# Reshaping an antibody interface against a U-box protein

The target was a U-box domain-containing protein from Streblomastix strix.

Target sequence: MNEGFICPITQEIMVDPVIAEDGISYEREAIVDWLKVNKTSPITRQRMSGRLQPDLELKKKIEYKN

Starting antibody Fv, with each chain numbered sequentially: VH: QVQLVQSGAEVKKPGSSVKVSCKASGGSISNSVISWVRQAPGQGLEWMGWIVVIFDDTNYAQKFQGRVIITADESSNTAYMELNSLKSEDTAVYYCAKRDIRRGDNGRLRIDDDREIWGQGTMVTVSS VL: DIVLTQTPLSLPVSLGDQASISCRSSQSLVRPNGPTFLHWYLQKPGQSPKLLIYKVSNRASGVPDRFSGSGSGTDFTLKISRVEAEDLGVYFCSQNYNFLYRTFGAGTKLELK

Here is the predicted structure of the unmutated complex.
């Protein structure tokens, strides 16, 4: 199972990962900005709200490796 | 400069497995994304998956999920693609391709999008 | 997911002709905070693909200025202002909108009449 360390929007290793309603982790700033303009998932194109949850396990892994 | 050299051509029976190697020279694979792409004879390009080497983070195309394993060995500077349960439809040239990961001006690691180095390709023939 | 449709599939030319190749995406490739990740590759006979144009319009290092890329949204074009013999081969467009996977167009074979 891949862990998705790279933000699908920015192509950067994430610093502050958040899980969106599509179950995918993004860089917080990037997905927030995306959802201001588009009310859909960057990946599935399905409608979703701006509800975001911190991905603390992924953040810990990134900080440990980085 | 940086080159990717792949292992030699292979002829395989249906149901067997193949493991293709991709060795980098002139640079390290450690700060790299290594992708695998195949091309059936007379056909287009088909992306199979990638590995972000420093995180051992893999992502596979749905078509190959469960049959492909992409790995990297930093000590030998070599990436590998293993394809199991081979079928005649898997006859193709298999390529590895490399993009660097570098620290950008903002201090974050980013994947380069202006340079991509390809290996020479490995012909895998699956014959019944 | 995202299908790239290239036209034409075969493009016969004479040396010195202008050539134009189209790539149409089944979904918009627009991103609010970034470039469009639509790329072009050239595969010469017997060789591996090589990056030609990245992010719609940027030439990779060593690519002559007779190559140009353009487009936005779903419609993209590669132009060659004067075809030379070394330009013959198969051209592929490619996208990596979400970085979870890539897709390629079926290719356009640029060949002599």
């Amino acid at each position: 199972m891949n862990e998705g360390f790279i933000c699908p929007i920015t192509q950067e290793i994430m610093v502050d990962p958040v899980i969106a309603e599509d179950g995918i982790s993004y860089e917080r700033e990037a997905i927030v900005d995306w959802l201001k303009v588009n009310k859909t998932s960057p990946i599935t194109r399905q409608r979703m709200s701006g509800r975001l949850q911190p991905d603390l396990e992924l953040k810990k892994k990134i900080e440990y490796k980085n | 400069q940086v080159q990717l050299v792949q292992s030699g051509a292979e002829v395989k029976k249906p149901g067997s497995s193949v493991k293709v190697s991709c060795k980098a020279s002139g640079g390290s694979i450690s700060n790299s994304v290594i992708s695998w792409v195949r091309q059936a004879p007379g056909q287009g390009l088909e992306w199979m998956g990638w590995i972000v080497v420093i995180f051992d983070d893999t992502n596979y195309a749905q078509k190959f999920q469960g049959r492909v394993i992409i790995t990297a060995d930093e000590s030998s500077n070599t990436a590998y693609m293993e394809l199991n349960s081979l079928k005649s439809e898997d006859t193709a040239v298999y390529y590895c391709a490399k993009r660097d990961i570098r620290r950008g001006d903002n201090g974050r690691l980013r994947i380069d999008d202006d340079r991509e180095i390809w290996g020479q390709g490995t012909m895998v023939t699956v014959s019944s | 997911d995202i299908v790239l449709t290239q036209t034409p599939l075969s493009l016969p030319v004479s040396l010195g002709d202008q050539a134009s190749i189209s790539c149409r995406s089944s979904q918009s490739l627009v991103r609010p905070n970034g470039p469009t990740f639509l790329h072009w590759y050239l595969q010469k006979p017997g060789q591996s693909p090589k990056l030609l144009i990245y992010k719609v319009s940027n030439r990779a290092s060593g690519v002559p200025d007779r190559f140009s890329g353009s487009g936005s949204g779903t419609d993209f074009t590669l132009k060659i202002s004067r075809v030379e013999a070394e330009d013959l081969g198969v051209y592929f467009c490619s996208q990596n909108y979400n970085f979870l996977y890539r897709t390629f167009g079926a290719g356009t074979k640029l060949e002599l009449k």

All structures and binding outcomes described here were predicted by computation, and none was measured experimentally.

## Design 1

The first swaps were heavy-chain T58F and light-chain S28T and N98K. The backbones of Thr58 and Ser28 had hydrogen-bonded to target Asn2 and Arg45, respectively, while Asn98 lay against target Ile43.

Computed binding stayed about level, so the starting antibody remained the template, the best design so far. Both hydrogen bonds disappeared and Lys98 met target Met1 in a shifted pose. A new salt bridge from heavy-chain Asp57 to target Lys61 may have offset the losses.

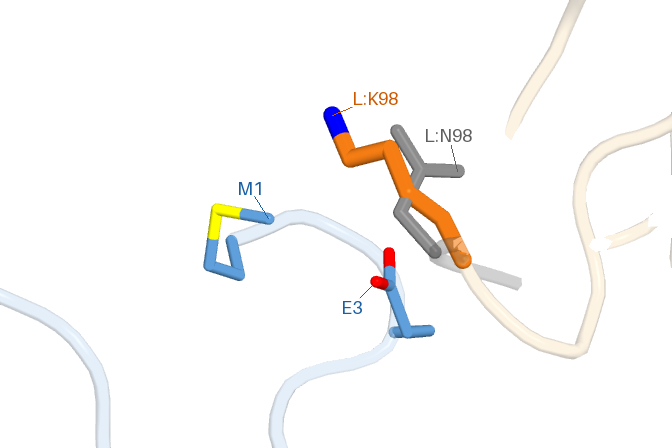
Light-chain N98K near target Met1 and Glu3, with the old binder overlaid on the new pose (old side chain gray, new orange, target blue). Here and below, any dashes link polar atoms that lie close in one sampled model; the discussion ignores those that don't recur across predictions.

## Design 2

Heavy-chain L109Y accompanied light-chain S28Q and P32Y. Leu109 had rested on target Ile13 and paired with its backbone, Ser28 had bonded to target Arg45, and Pro32 had touched target Trp34.

The prediction hardly moved, and the template was kept. Tyr109 preserved both interactions, consistent with a backbone bond needing no particular side chain. Gln28 lost Arg45, while Tyr32 lay against target Asp33 and Val37.

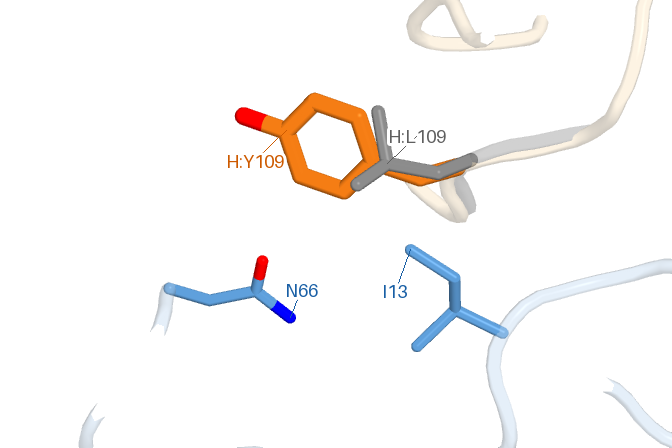
Heavy-chain L109Y beside target Ile13 and Asn66.

## Design 3

Heavy-chain I111V was paired with light-chain F37W. Ile111 had contacted target Ile6 and hydrogen-bonded, backbone to backbone, with target Gln11, which Phe37 also touched.

There was no clear predicted gain or loss, and neither swap was adopted. Both conservative replacements kept those contacts, although light-chain Arg31 lost its hydrogen bond to the backbone of target Pro8.

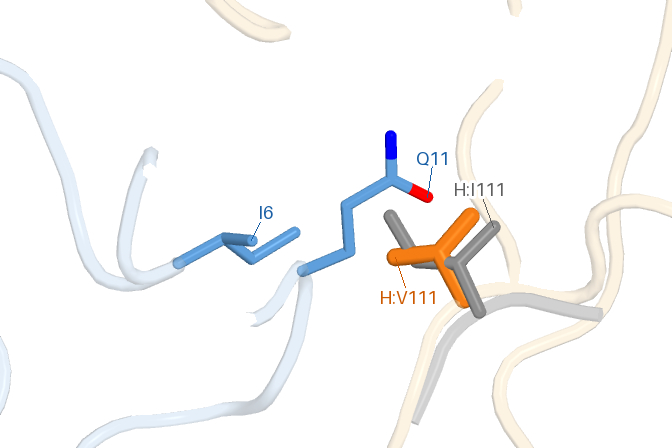
Heavy-chain I111V with target Ile6 and Gln11.

## Design 4

This design combined heavy-chain F55M with light-chain F37N and L100F. On the target, Phe55 had nestled against Phe5, Ile13 and Lys65, Phe37 against Gln11, and Leu100 against Ile43.

The modelled interface was about as good as before, leaving the template unchanged. Met55, flexible and hydrophobic, reached the same partners. Asn37 only grazed Gln11, but Phe100 added target Pro8, perhaps in compensation.

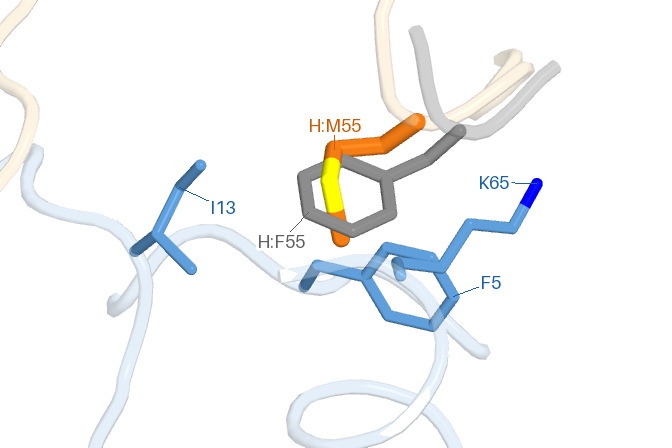
Heavy-chain F55M among target Phe5, Ile13 and Lys65.

## Design 5

The light chain received R31T, F37Y and F99L. Arg31 had hydrogen-bonded to the target backbone at Pro8 and Ile9 and leaned on Ile9 and Trp34. Both phenylalanines had touched target Gln11, and Phe99 also Pro8.

The design drew level in the prediction, and the template stood. Tyr37 kept Gln11, and Leu99 touched target Ile6 and Gln11. Thr31 made no lasting contact, suggesting that the arginine mattered less than its reach implied.

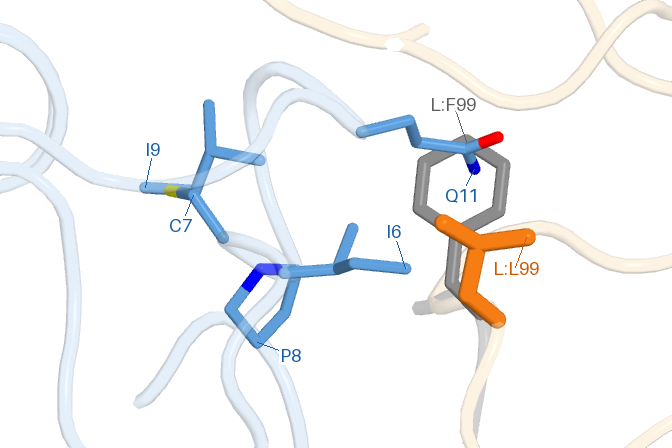
Light-chain F99L near target Ile6, Pro8 and Gln11.

## Design 6

Next came heavy-chain L109Q with light-chain P32K and Y97F. Leu109 had engaged target Ile13, Pro32 target Trp34, and Tyr97 both Trp34 and target Arg45.

Computed binding was essentially unchanged, and nothing was carried forward. Gln109 retained the Ile13 contact and backbone bond, while Lys32 merely brushed target Val37. Phe97 kept both partners, so the tyrosine hydroxyl appeared dispensable.

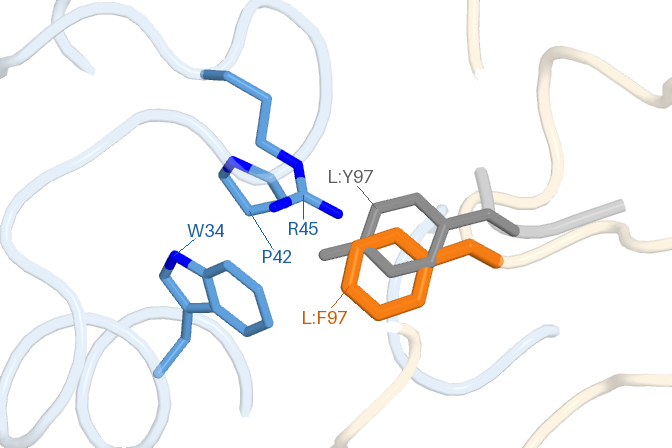
Light-chain Y97F with target Trp34, Pro42 and Arg45.

## Design 7

Heavy-chain D57S and I111V joined light-chain P32K. Asp57 had lain against target Phe5 and hydrogen-bonded to its backbone. Ile111 had engaged target Ile6 and Gln11, and Pro32 target Trp34.

This design came out behind in the prediction and was dropped. Its placement was too uncertain to assign contacts. Because the other swaps had appeared in neutral designs, suspicion fell on D57S, whose shorter side chain might not reach the Phe5 backbone.

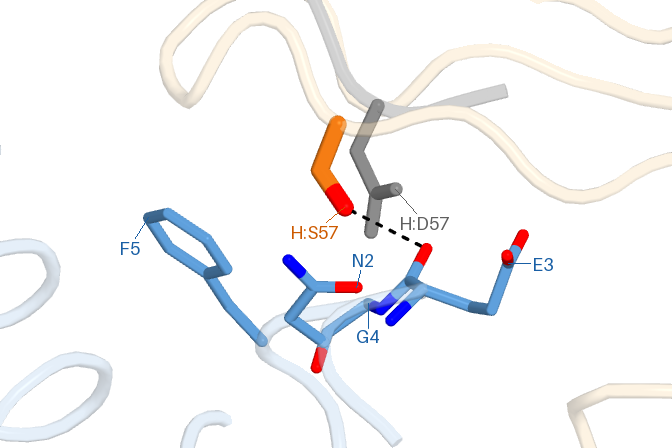
Heavy-chain D57S and the target stretch from Asn2 to Phe5.

## Design 8

The heavy chain took W50I, T58Q and I111V. Trp50 had skimmed target Ile6, the Thr58 backbone had bonded to target Asn2, and Ile111 had met target Ile6 and Gln11.

With computed binding about the same, the template stayed. Ile50 made no persistent contact, Gln58 only grazed target Met1, and Val111 kept just its backbone bond to Gln11. The lost contacts seemed to contribute little.

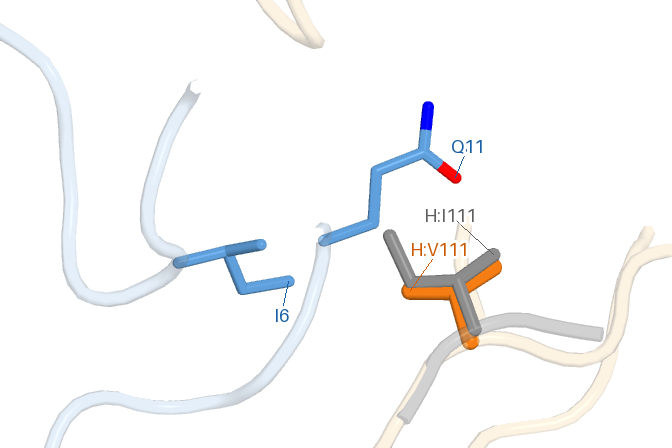
Heavy-chain I111V beside target Ile6 and Gln11.

## Design 9

Heavy-chain L109Y and I111V were combined with light-chain F37W. Leu109 and Ile111 had paired with the target backbone at Ile13 and Gln11 while touching Ile13 and Ile6, and Phe37 had rested on Gln11.

The modelled interface improved, and this design became the template. Those contacts survived, Val111 also pressed against Gln11, and light-chain Leu100 reached target Pro8 as light-chain Arg31 lost its bond there. Only L109Y distinguished this from design 3, yet it had brought no gain alongside different swaps in design 2. Its benefit probably depended on the combination.

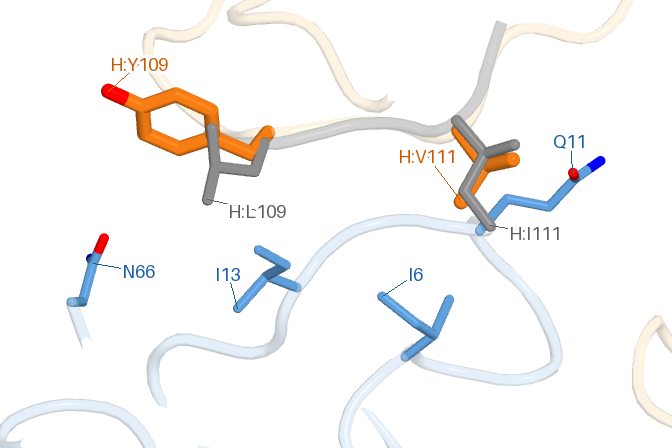
Heavy-chain L109Y and I111V with target Ile6, Gln11 and Ile13.

## Design 10

Heavy-chain D57T came with light-chain S28G and Y97L. Asp57 had bonded to the backbone of target Phe5, Ser28 had bonded to target Arg45, and Tyr97 had lain against target Trp34 and Arg45.

Computed binding went down, so the template was retained. No dependable pose emerged. Removing the Asp57 carboxylate was again a plausible cause, but so were losing the ring at 97 and loosening a loop with glycine.

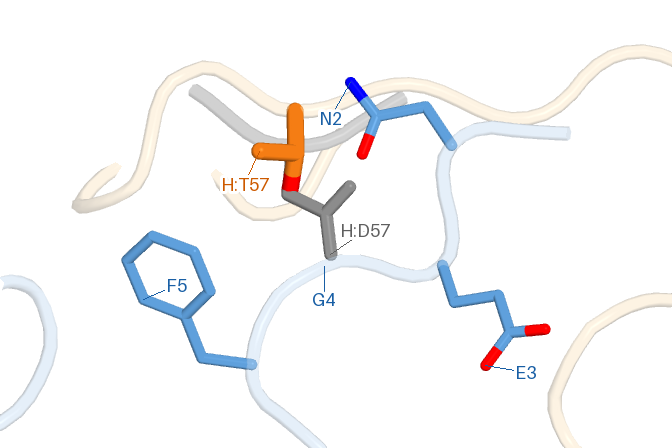
Heavy-chain D57T near target Asn2, Glu3, Gly4 and Phe5.

## Design 11

The swaps were heavy-chain R110V and light-chain N33F and N98L. Arg110 had hydrogen-bonded to the backbone of target Thr10 and lain along target Glu12. Asn33 had brushed target Asp33, and Asn98 had contacted target Ile43.

A large predicted loss ruled the design out. The antibody could not be placed reliably. Removing a positive charge beside Glu12 may have been costly, although the two other polar-to-hydrophobic swaps could have shared the blame.

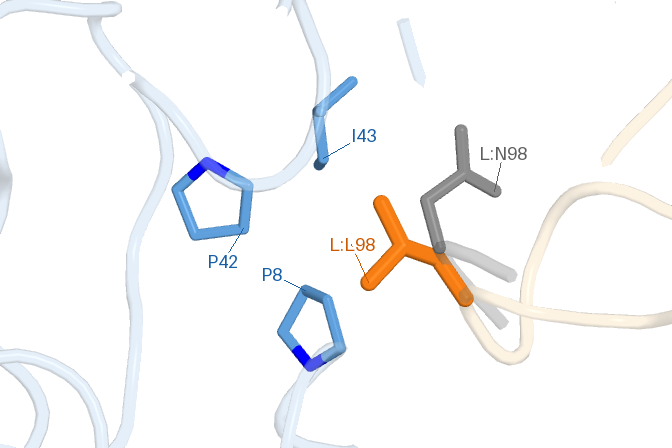
Light-chain N98L with target Pro8, Pro42 and Ile43.

## Design 12

Heavy-chain V111S was tried with light-chain S28T and Y97L. On the target, Val111 had engaged Ile6 and Gln11, Ser28 had bonded to Arg45, and Tyr97 had touched Trp34 and Arg45.

The modelled interface deteriorated sharply, and the swaps were discarded. No trustworthy pose was available to explain why. Serine may have been too small and polar beside Ile6, and Y97L had now featured in two losses.

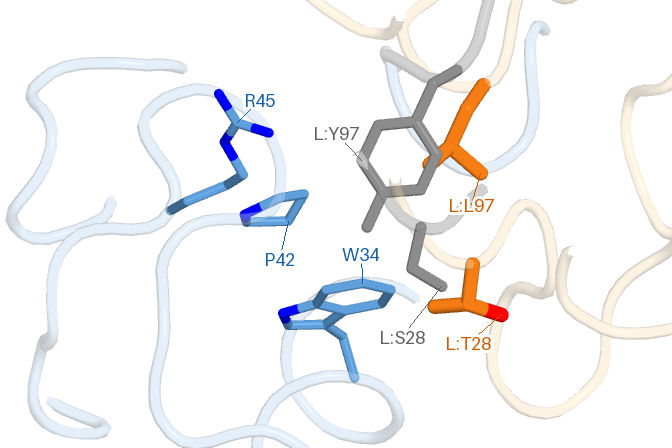
Light-chain Y97L and S28T near target Trp34, Pro42 and Arg45.

## Design 13

Heavy-chain F55L accompanied light-chain Y97R and L100T. Phe55 had contacted target Phe5, Ile13 and Lys65, Tyr97 target Trp34 and Arg45, and Leu100 target Pro8 and Ile43.

The prediction put this design behind the template, which stayed, and left its contacts unresolved. Arg97 might have repelled Arg45, while the smaller residues at 55 and 100 might have covered less hydrophobic surface.

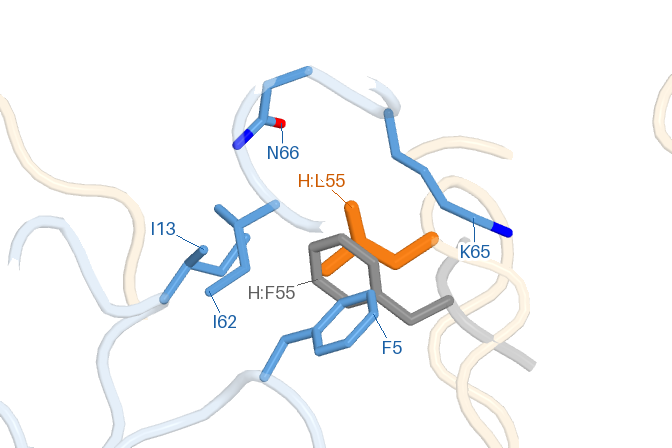
Heavy-chain F55L among target Phe5, Ile13, Ile62 and Lys65.

## Design 14

Heavy-chain D56G was paired with light-chain V56A. Neither original residue had maintained contact with the target.

Computed binding went up, and both swaps entered the template. The new residues made no steady contact either, but light-chain contacts changed. The Asn96 backbone bonded to target Gln11, Asn98 reached target Pro8, and Phe99 paired with the Pro8 backbone, while the hold on target Arg45 loosened. The effect was presumably indirect, perhaps through loop geometry, and could not be assigned to either swap.

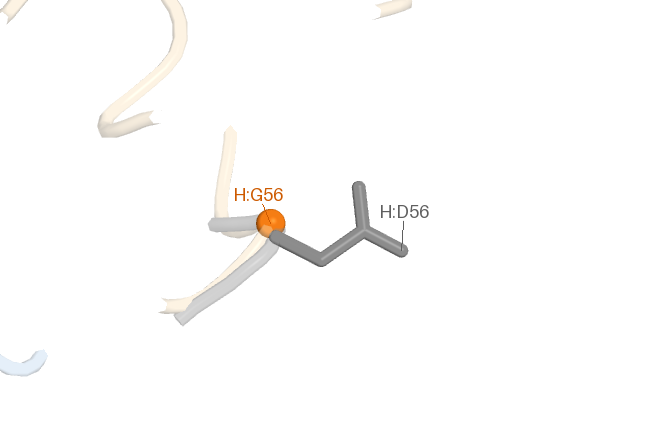
Heavy-chain D56G, with no target residue near enough to draw.

## Design 15

Heavy-chain D105P and D113Y came with light-chain G34E. Asp113 had lightly touched target Gln11, whereas Asp105 and Gly34 had no regular target partner.

The result was a predicted loss, and the template was kept. Yet Tyr113 lay against Gln11 and hydrogen-bonded to it, Glu34 met target Ile9, and heavy-chain Asp57 reached target Gly4. These added contacts did not explain the outcome. Proline may have constrained the third heavy-chain binding loop unfavorably.

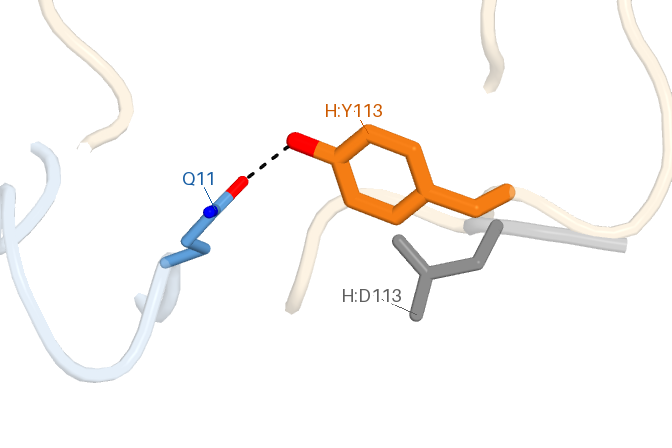
Heavy-chain D113Y beside target Gln11.

## Design 16

Heavy-chain R99E and D113Y were combined with light-chain Y101F. Arg99 and Asp113 had made only glancing contact with target Gln11, as Tyr101 had with target Ile43.

The design came out ahead in the prediction and replaced the template. Tyr113 again contacted and hydrogen-bonded to Gln11, Phe101 settled against Ile43, and Glu99 had no stable target partner. Heavy-chain Thr58 gained a hydrogen bond to target Asn2. Tyrosine's polar-tipped ring plausibly suited the glutamine, and phenylalanine's nonpolar ring the isoleucine, though no swap was tested alone.

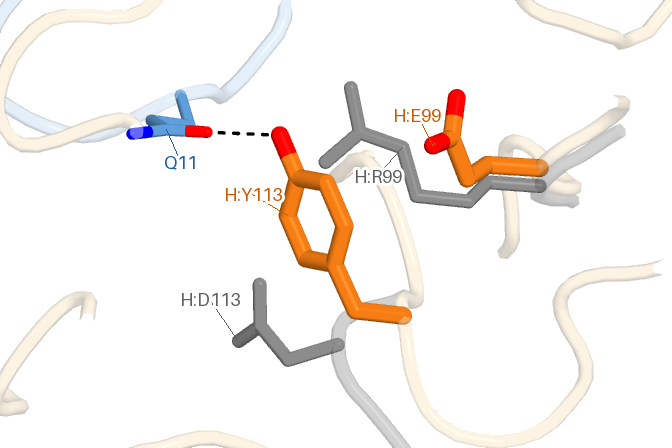
Heavy-chain D113Y and R99E with target Gln11.

## Design 17

The light chain received V30Y and G34E. Neither Val30 nor Gly34 had consistently touched the target.

A predicted gain made this the template. Tyr30 formed no lasting contact, Glu34 lay against target Ile9, probably through its methylene groups, and light-chain Arg31 regained target Trp34. Either swap could have been responsible. With D113Y and G34E now both present in improved designs, D105P became the likeliest cause of the loss in design 15.

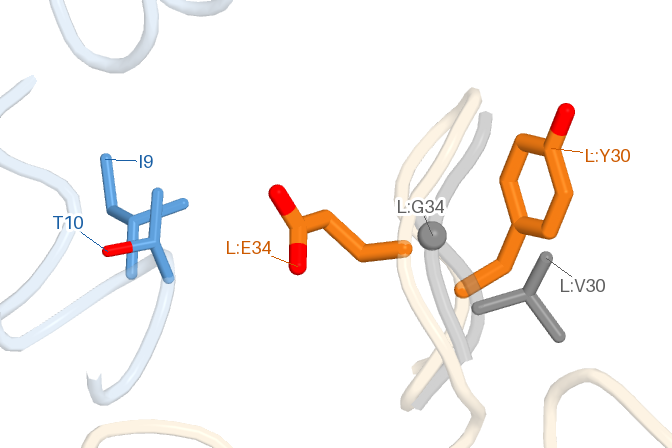
Light-chain G34E and V30Y near target Ile9 and Thr10.

## The resulting antibody and what the predictions favored

Design 17 was the best overall, far ahead of the start in the prediction, with moderate confidence in its modelled interface. It carried heavy-chain D56G, R99E, L109Y, I111V and D113Y, and light-chain V30Y, G34E, F37W, V56A and Y101F.

Final sequences: VH: QVQLVQSGAEVKKPGSSVKVSCKASGGSISNSVISWVRQAPGQGLEWMGWIVVIFGDTNYAQKFQGRVIITADESSNTAYMELNSLKSEDTAVYYCAKEDIRRGDNGRYRVDYDREIWGQGTMVTVSS VL: DIVLTQTPLSLPVSLGDQASISCRSSQSLYRPNEPTWLHWYLQKPGQSPKLLIYKASNRASGVPDRFSGSGSGTDFTLKISRVEAEDLGVYFCSQNYNFLFRTFGAGTKLELK

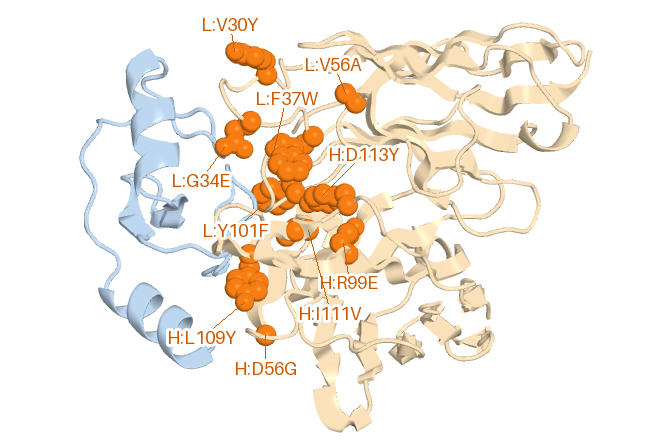
The whole final complex, with the target pale blue, the binder pale orange and side chains that differ from the start as orange spheres.

The predictions favored a heavy chain that paired with the backbone of target Gln11 and Ile13 through positions 111 and 109. Position 109 accepted varied side chains, with tyrosine in the best designs, while 111 appeared to need a hydrophobic one such as valine or isoleucine. Heavy-chain Arg108 and Arg110 supplied positive charge to target Glu12, with Arg108 also reaching target Glu27. Aromatic rings from heavy-chain Tyr113 and light-chain Trp37 lay against Gln11.

Around this core, the favored designs placed hydrophobic light-chain residues at 99 to 101 over target Pro8 and Ile43, and light-chain Glu34 beside target Ile9. Target Phe5 was suited by phenylalanine or methionine at heavy-chain 55 and aspartate at 57.

The predictions argued against replacing heavy-chain Asp57 or Arg110, or placing serine at heavy-chain 111 or proline at 105. They also favored keeping an aromatic ring at light-chain 97, although it was not among the final contacts. Each of these cautions was inferred from swaps made in groups.